The target is a bacterial DUF2314 domain-containing protein.

Target sequence: MLSSAVARNDAFPDTFKIPSKERRSSLERGEAVQLLFDIETREAGKLIDRGIDRMWVIVIAVLPRGYQGVLDSDPGTAENLKLFRGDLIEFGPDHICKVDQPPEEFLKKEYGEYFQ

Starting minibinder: MTRAERRLRALVAFVERIYREADRAARRAGTPVDEGVMLTRLQRELSNVEDDPAMRVVAELVASFPGIPDFEDFKAFLLAERGVTLDELLAAGQ

Predicted complex (target, then binder):
Amino acid sequence: MLSSAVARNDAFPDTFKIPSKERRSSLERGEAVQLLFDIETREAGKLIDRGIDRMWVIVIAVLPRGYQGVLDSDPGTAENLKLFRGDLIEFGPDHICKVDQPPEEFLKKEYGEYFQ
Amino acid sequence: MTRAERRLRALVAFVERIYREADRAARRAGTPVDEGVMLTRLQRELSNVEDDPAMRVVAELVASFPGIPDFEDFKAFLLAERGVTLDELLAAGQ
Repeated sequence: MLSSAVARNDAFPDTFKIPSKERRSSLERGEAVQLLFDIETREAGKLIDRGIDRMWVIVIAVLPRGYQGVLDSDPGTAENLKLFRGDLIEFGPDHICKVDQPPEEFLKKEYGEYFQ
Repeated sequence: MTRAERRLRALVAFVERIYREADRAARRAGTPVDEGVMLTRLQRELSNVEDDPAMRVVAELVASFPGIPDFEDFKAFLLAERGVTLDELLAAGQ
């Protein structure tokens, strides 16, 4: 589940900075974004941990109202999170807390199914 | 398992995996390890924990670990290098 980076920036403007709305709305295929994942960990149905994990997603498609990307971070104990590196994630500009550009060589080697 | 411990185990496991994947790919191709791809992955994953003081220390130590990190060997390395247990480090990061 994705948390809003805009809402977090509004709550903590001096310590949690995000890219401009223009930047977050103008991403292209091959750019990477950091997203805020609201993660719950349960054992036998009991909530034992909850928090925000930051993870990277690489944009593979630009959609009319957002983006589709591939998860490029490891969320740890996947069986409890139901979230795995390589998963497809849909998100919007309001979810983005950082932007980066991976090298072309990295994209071709690691995500050649999406990048030539 | 707490969130802090889960994140630590995930970070160590991730570094172990990218080192093993890079080593395997290099052996298959008969070439040196491609450090550029490896460092790109490492730098981005480390940035996921930059705002957590305890995890930042862990990330720095994992990056300096001699060889391919194993979680049990990393715990021994942490104790030797910093004189702290994993539990102590995770408690300090609360």

All structures and binding effects described here are computed, not measured.

Q: What happens with Arg3Leu and Arg17Tyr in the binder's first helix?

A: The variant underperforms the starting baseline in silico. Arg3 forms a salt bridge with target Asp53, and Arg17 with target Asp74. Neutral replacements cannot keep these pairings, a plausible cost, though the variant's placement is too uncertain to tell.

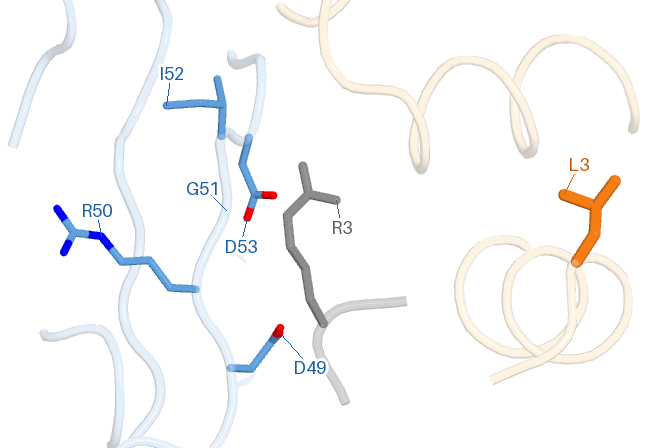
Arg3Leu is overlaid on the baseline pose near target Asp49 and Asp53, with the old side chain gray, the new one orange and target residues blue. These views use one predicted model apiece and draw its polar contacts as dashes; the discussion ignores those that don't recur across predictions.

Q: How about Phe14Arg in the first helix and Arg44Met in the second?

A: Together they are predicted to boost binding greatly. Phe14 rests against target Asp74, which Arg14 only grazes. Met44 gives up a salt bridge to target Asp72 but keeps the backbone hydrogen bond to target Trp56 and the packing against target Trp56 and Phe106. A flexible, nonpolar side chain may suit these aromatic rings better. Both substitutions enter the baseline.

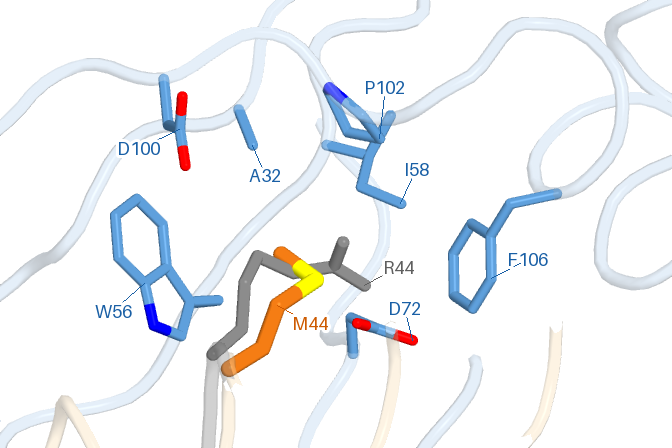
Arg44Met is shown with target Trp56, Asp72 and Phe106.

Q: What if Glu16Arg accompanies the reversal Met44Arg?

A: This variant underperforms badly in silico. Binder position 16 makes no lasting contact either way. Arg44 regains target Asp72 but trades target Phe106 for Pro102, and binder Asn48 loses its hydrogen bond to target Ser73. Suspicion therefore falls on position 44, although it is not changed alone.

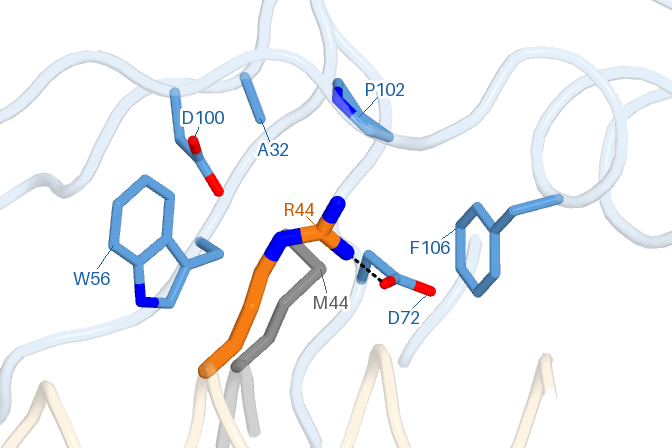
Met44Arg is shown with target Trp56, Asp72, Pro102 and Phe106.

Q: What do Arg3Asn and, in the second helix, Val37Leu do?

A: They are predicted to diminish binding. Asn3 replaces a salt bridge to target Asp49 with a backbone hydrogen bond. Leu37 touches target Phe106, Lys109 and Glu110 just as valine does, so the lost charge may matter while the added bulk finds no new partner.

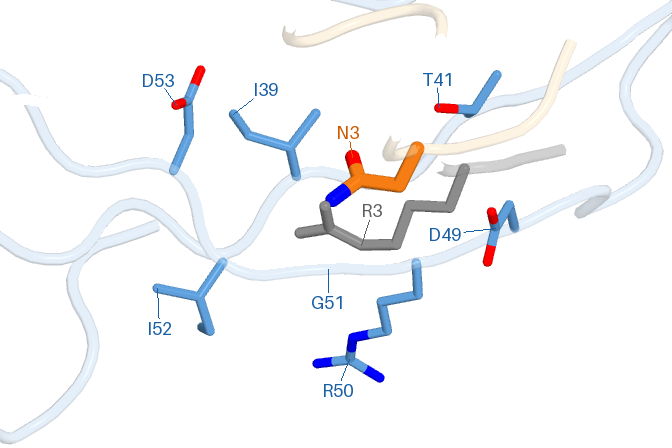
Arg3Asn is shown with target Asp49, Gly51 and Asp53.

Q: How does the binder respond to Asp34Trp, Asn48Gln and Asp51Ile?

A: Predicted binding diminishes sharply, and no reliable complex emerges. In the baseline, Asp34 pairs with target Lys109, Asp51 pairs with target Arg54, and Asn48 hydrogen-bonds to target Gln34, Trp56 and Ser73. Removing the acids or lengthening the amide could each be responsible.

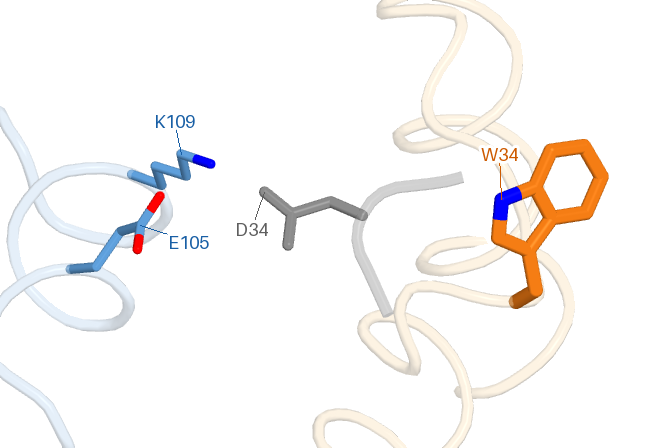
Asp34Trp is overlaid on the baseline pose beside target Glu105 and Lys109.

Q: And Arg41Ile with Glu45Ala, a turn apart on the second helix?

A: The pair falls far below the baseline in silico, with no dependable binding position. Arg41 bridges target Asp72 and Glu110 while lying against target Phe106, whereas Glu45 merely brushes target Ser73 and Asp74. Losing the arginine seems the likelier cause.

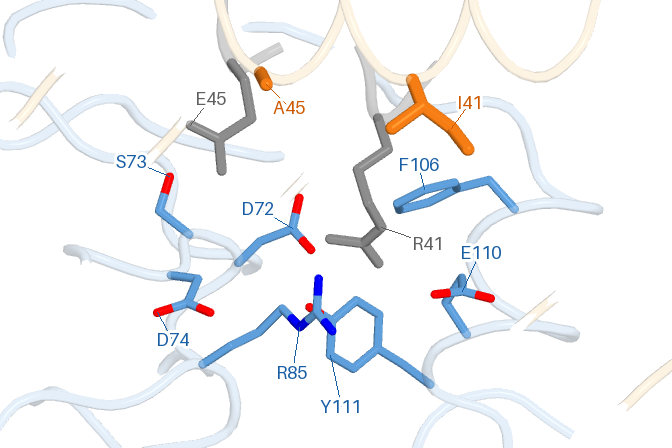
Arg41Ile and Glu45Ala are overlaid on the baseline pose near target Asp72, Ser73, Phe106 and Glu110.

Q: What comes of Glu21Asp in the first helix plus Glu45Gln?

A: These are predicted to diminish binding greatly. The shorter Asp21 keeps the salt bridge to target Arg85 but sits near the like charge of target Asp74. Gln45 gains a hydrogen bond to target Ser73, while binder Asn48 loses its own and binder Ser47 lets go of target Gln34 and Trp56. Even conservative substitutions can apparently unsettle their neighbors.

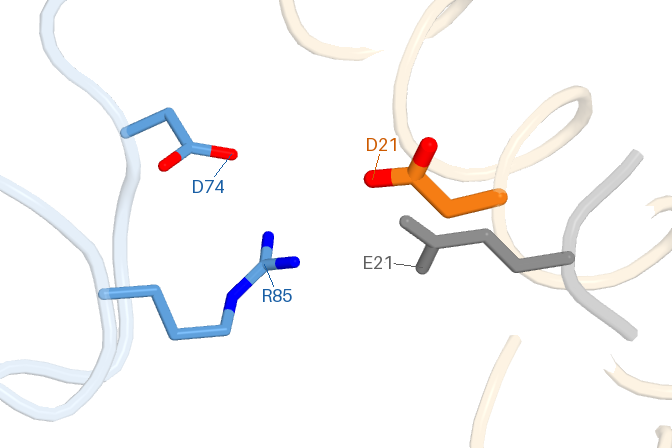
Glu21Asp is shown with target Asp74 and Arg85.

Q: How do Arg14Glu, Met44Phe and the loop substitution Glu50Pro fare?

A: They underperform by a wide margin in silico, leaving the arrangement unresolved. Glu14 would bring negative charge toward target Asp74, Phe44 may be too rigid beside target Trp56 and Phe106, and Pro50 cannot keep the salt bridge to target Lys98. These explanations cannot be separated.

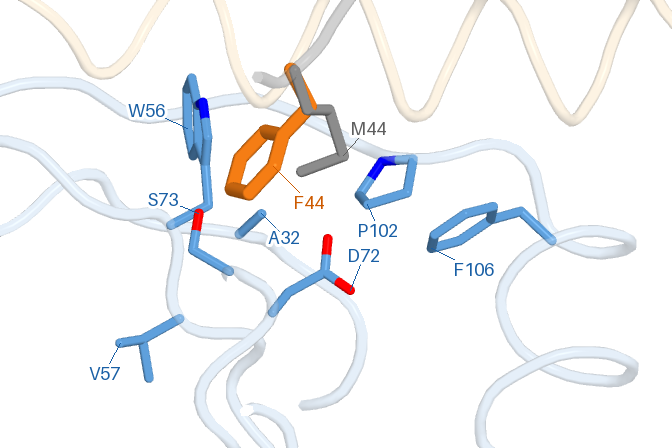
Met44Phe is overlaid on the baseline pose near target Trp56 and Phe106.

Q: What follows from Arg14Val, Asp34Tyr and Asp51Trp?

A: A steep drop in binding is predicted, without a trustworthy model of the complex. Arg14 has only glancing contacts to lose, but the aromatic replacements remove the acids facing target Lys109 and Arg54. Those basic residues may prefer charged partners to bulky rings.

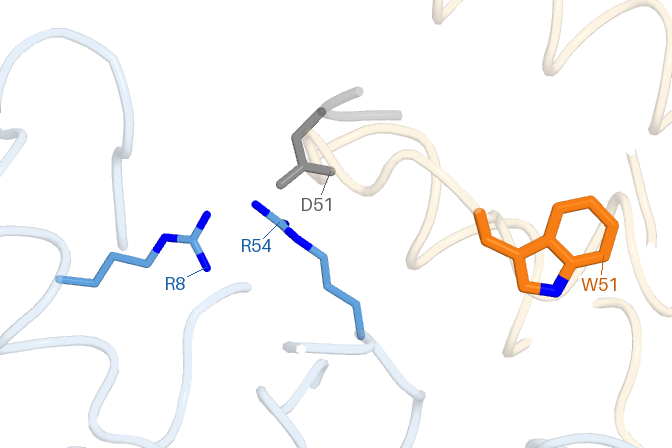
Asp51Trp is overlaid on the baseline pose near target Arg8 and Arg54.

Q: Where do Arg41Ser and Glu50Val leave the design?

A: It underperforms the baseline in silico. Little Ser41 loses the salt bridges to target Asp72 and Glu110 and scarcely reaches target Phe106. Val50 drops the pairing with target Lys98. A new hydrogen bond from binder Arg14 to the backbone of target Asp74 apparently cannot compensate.

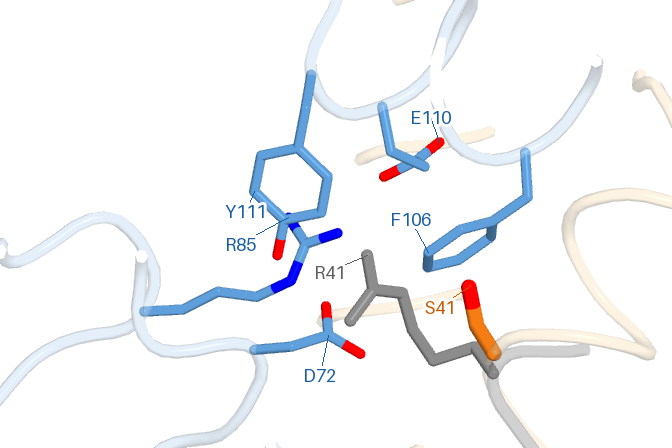
Arg41Ser is shown with target Asp72, Phe106 and Glu110.

Q: What about Val37Ser, Arg41Lys and Ser47Gln, all on the second helix?

A: The trio is predicted to diminish binding heavily. Ser37 exchanges valine's packing for a hydrogen bond to target Glu110. Lys41 pairs with that same acid but misses target Asp72, which arginine's broader head also engages. Gln47 leans on target Trp56 without serine's hydrogen bond. Each could contribute.

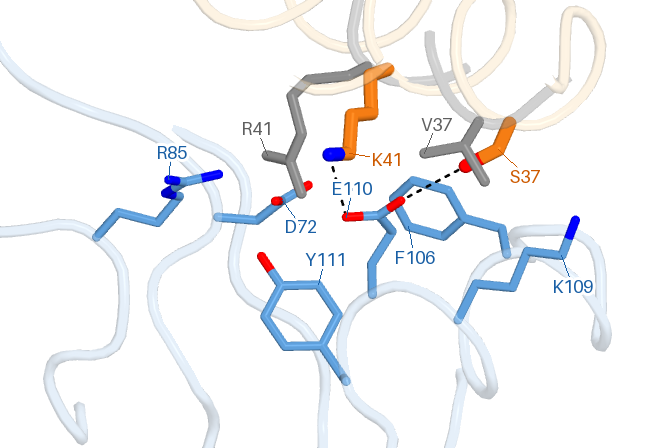
Arg41Lys and Val37Ser are shown with target Asp72, Phe106, Lys109 and Glu110.

Q: What is the effect of Arg3Thr, Glu21Trp and Asp51Tyr?

A: In silico, the variant underperforms severely and cannot be placed with any certainty. The original residues form salt bridges with target Asp49, Arg85 and Arg54, respectively. Their replacements are all neutral, so weaker charge complementarity is a reasonable guess.

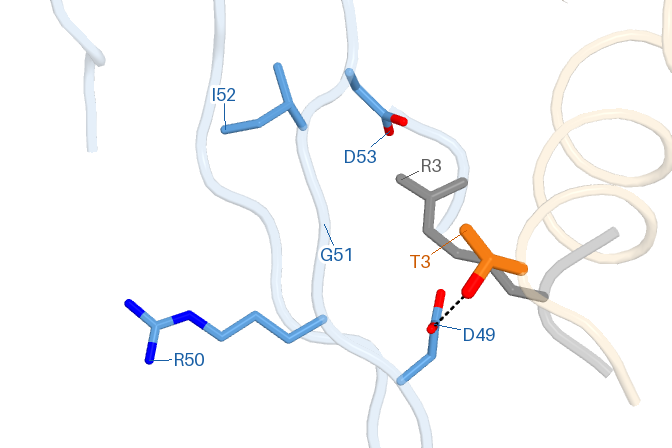
Arg3Thr is overlaid on the baseline pose near target Asp49 and Gly51.

Q: Suppose Met44Arg comes with Leu39Ala and, in the third helix, Val57Ala?

A: Binding is predicted to diminish greatly. Arg44 again gains target Asp72 and loses target Phe106. Neither alanine position holds the target before or after, though smaller side chains could loosen the binder's own fold. The result fits a preference for Met44.

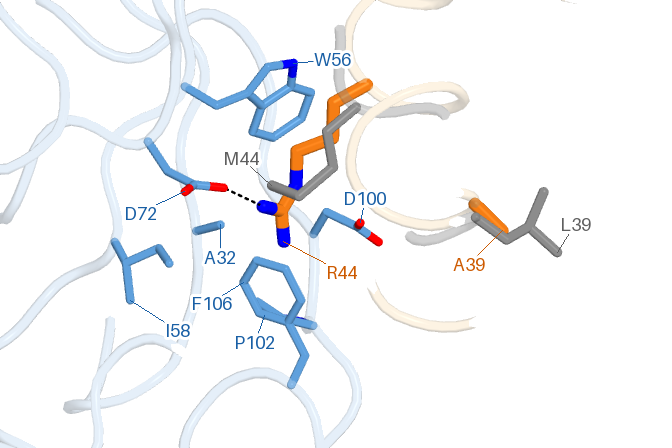
Met44Arg, from the variant with Leu39Ala, is shown with target Trp56, Asp72 and Phe106.

Q: What happens with Val33Thr and the loop substitutions Gly30Arg and Glu50Phe?

A: This variant strongly outperforms the baseline in silico. Arg30 makes no lasting contact, and Thr33 just skims target Glu105. Phe50 gives up the salt bridge to target Lys98, but its backbone hydrogen-bonds to target Arg54. Binder Arg7 and Arg14 gain hydrogen bonds to the target backbone, and binder Thr40 settles against target Pro103, while binder Asp51 loses its salt bridge to target Arg54. The interface seems to reseat, with no single substitution clearly responsible. All three join the baseline.

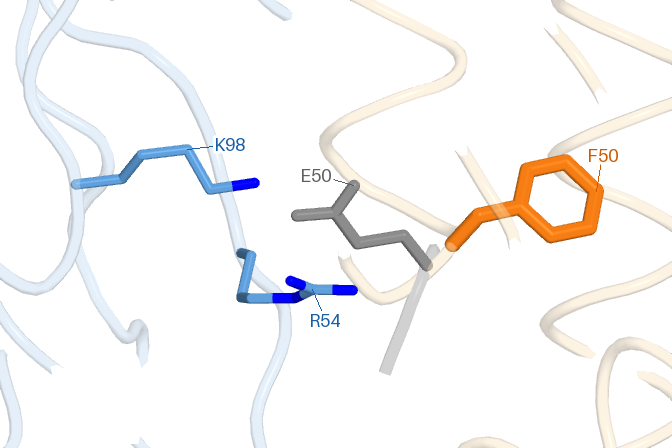
Glu50Phe is shown with target Arg54 and Lys98.

Q: How do Arg6Trp in the first helix and Asp34Arg fare?

A: They are predicted to diminish binding drastically, and the docking becomes unreliable. Arg6 lies against target Asp49, where tryptophan would offer bulk without positive charge. Arg34 would turn the attraction to target Lys109 into a likely repulsion.

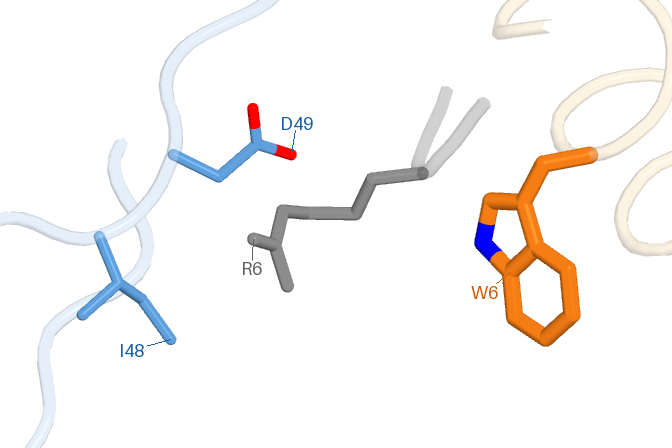
Arg6Trp is overlaid on the baseline pose beside target Ile48 and Asp49.

Q: What if Met44Arg is paired with Phe50Met?

A: The variant underperforms greatly in silico. Arg44 keeps target Trp56 and Phe106 and adds salt bridges to target Asp72 and Asp100, so losing Phe106 cannot be the whole story for arginine here. Met50 loses the backbone hydrogen bond to target Arg54, and binder Ser47 loses its bond to target Gln34.

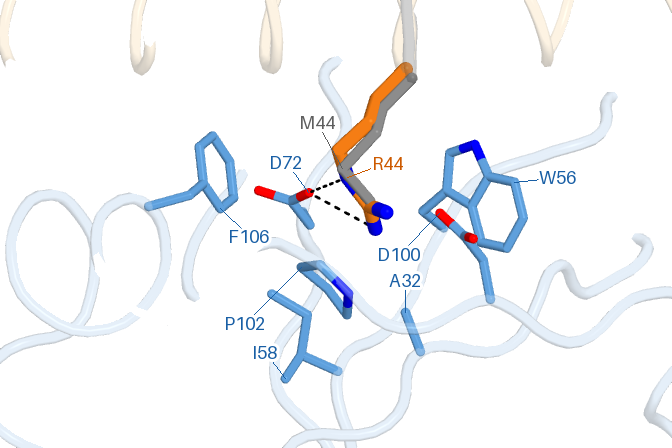
Met44Arg is shown with target Trp56, Asp72, Asp100 and Phe106.

Q: What do Arg7Lys in the first helix and Arg41Val bring?

A: A large loss of binding is predicted, with no credible pose. Arg7 engages target Asp53 and the backbone of target Ile52, and lysine keeps the charge with less hydrogen-bonding capacity. Valine has neither the reach nor the charge to replace Arg41 between target Asp72 and Glu110.

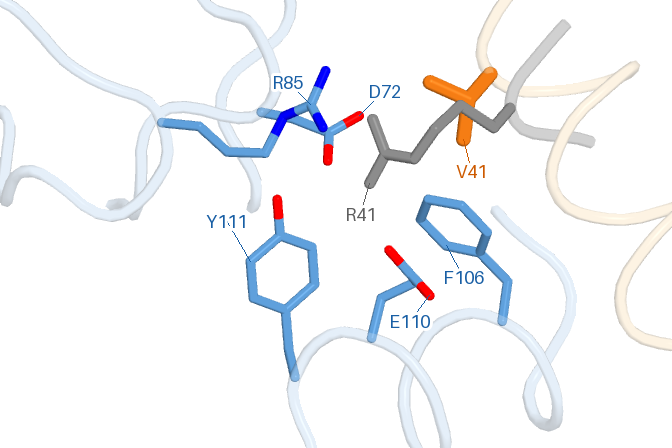
Arg41Val is overlaid on the baseline pose near target Asp72, Phe106 and Glu110.

Q: And Thr33Val, Met44Arg and the loop substitution Pro69Gly?

A: The combination underperforms markedly in silico. Val33 loses a faint touch on target Glu105, and position 69 stays clear of the target. Arg44 again pairs with target Asp72 and Asp100, but the backbones of binder Val49 and Phe50 release target Arg54. Arginine's salt bridges may come at the expense of fit elsewhere.

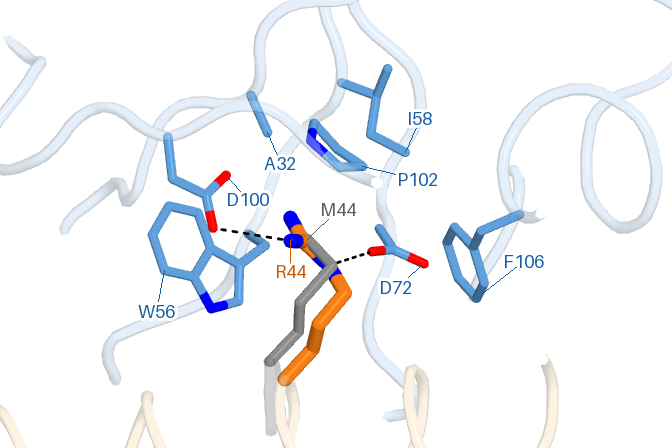
Met44Arg is shown among target Trp56, Asp72, Asp100, Pro102 and Phe106.

Q: What results from Glu45Ile, Asn48Gln and Val49Pro, late in the second helix?

A: They are predicted to diminish binding severely, leaving no convincing complex. In this baseline, Glu45 engages target Ser73 and Arg85, Asn48 bonds to target Gln34, Arg54 and Trp56, and Val49's backbone bonds to target Arg54. Isoleucine removes the polar group, glutamine changes the reach, and proline may distort the helix.

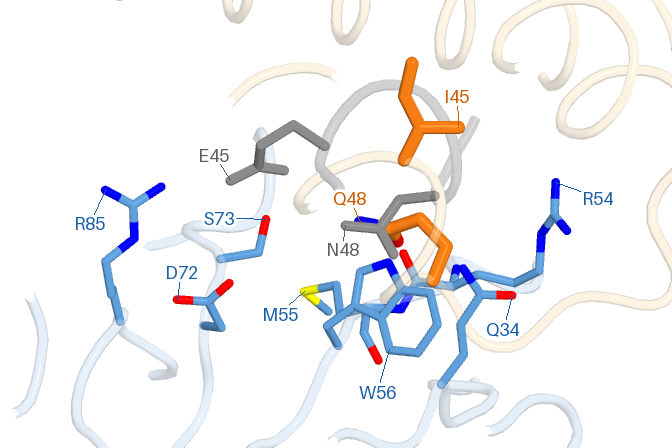
Asn48Gln and Glu45Ile are overlaid on the baseline pose near target Gln34, Arg54, Trp56 and Ser73.

The best design carries Phe14Arg, Gly30Arg, Val33Thr, Arg44Met and Glu50Phe. It far outperforms the start in silico, and its interface is modelled with confidence.

Final sequence: MTRAERRLRALVARVERIYREADRAARRARTPTDEGVMLTRLQMELSNVFDDPAMRVVAELVASFPGIPDFEDFKAFLLAERGVTLDELLAAGQ

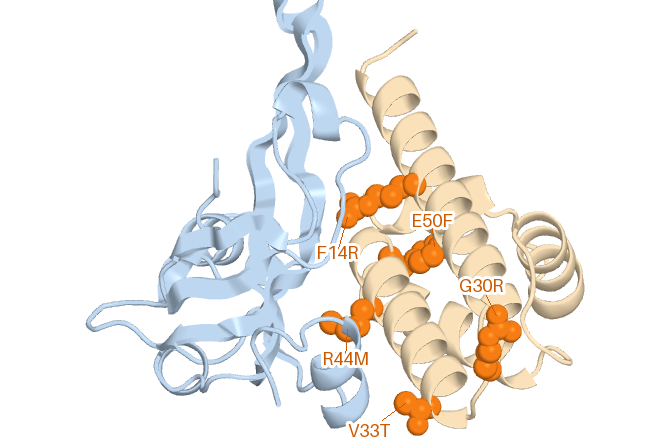
The final complex shows the target in pale blue, the binder in pale orange and the substituted side chains as orange spheres.

The predictions favor a second helix that covers target Trp56, Pro103 and Phe106, using binder Met44 alongside the compact Val37 and Thr40. They also favor Arg41, whose long, charged side chain spans target Asp72 and Glu110. Short polar residues at binder positions 47 and 48 suit target Gln34 and Trp56, while the backbone at 49 and 50, with phenylalanine at 50, holds target Arg54.

Around this center, the favored pattern is complementary charge: first-helix arginines toward target Asp49 and Asp53, and binder Asp34, Glu45 and Asp52 toward target Lys109, Arg85 and Lys98. Because the substitutions come in groups, these individual preferences remain inferences. The predictions argue most consistently against replacing Arg41, stripping the charge from position 3 or the acid from 34, and putting arginine at 44, where extra salt bridges accompany weaker predicted binding.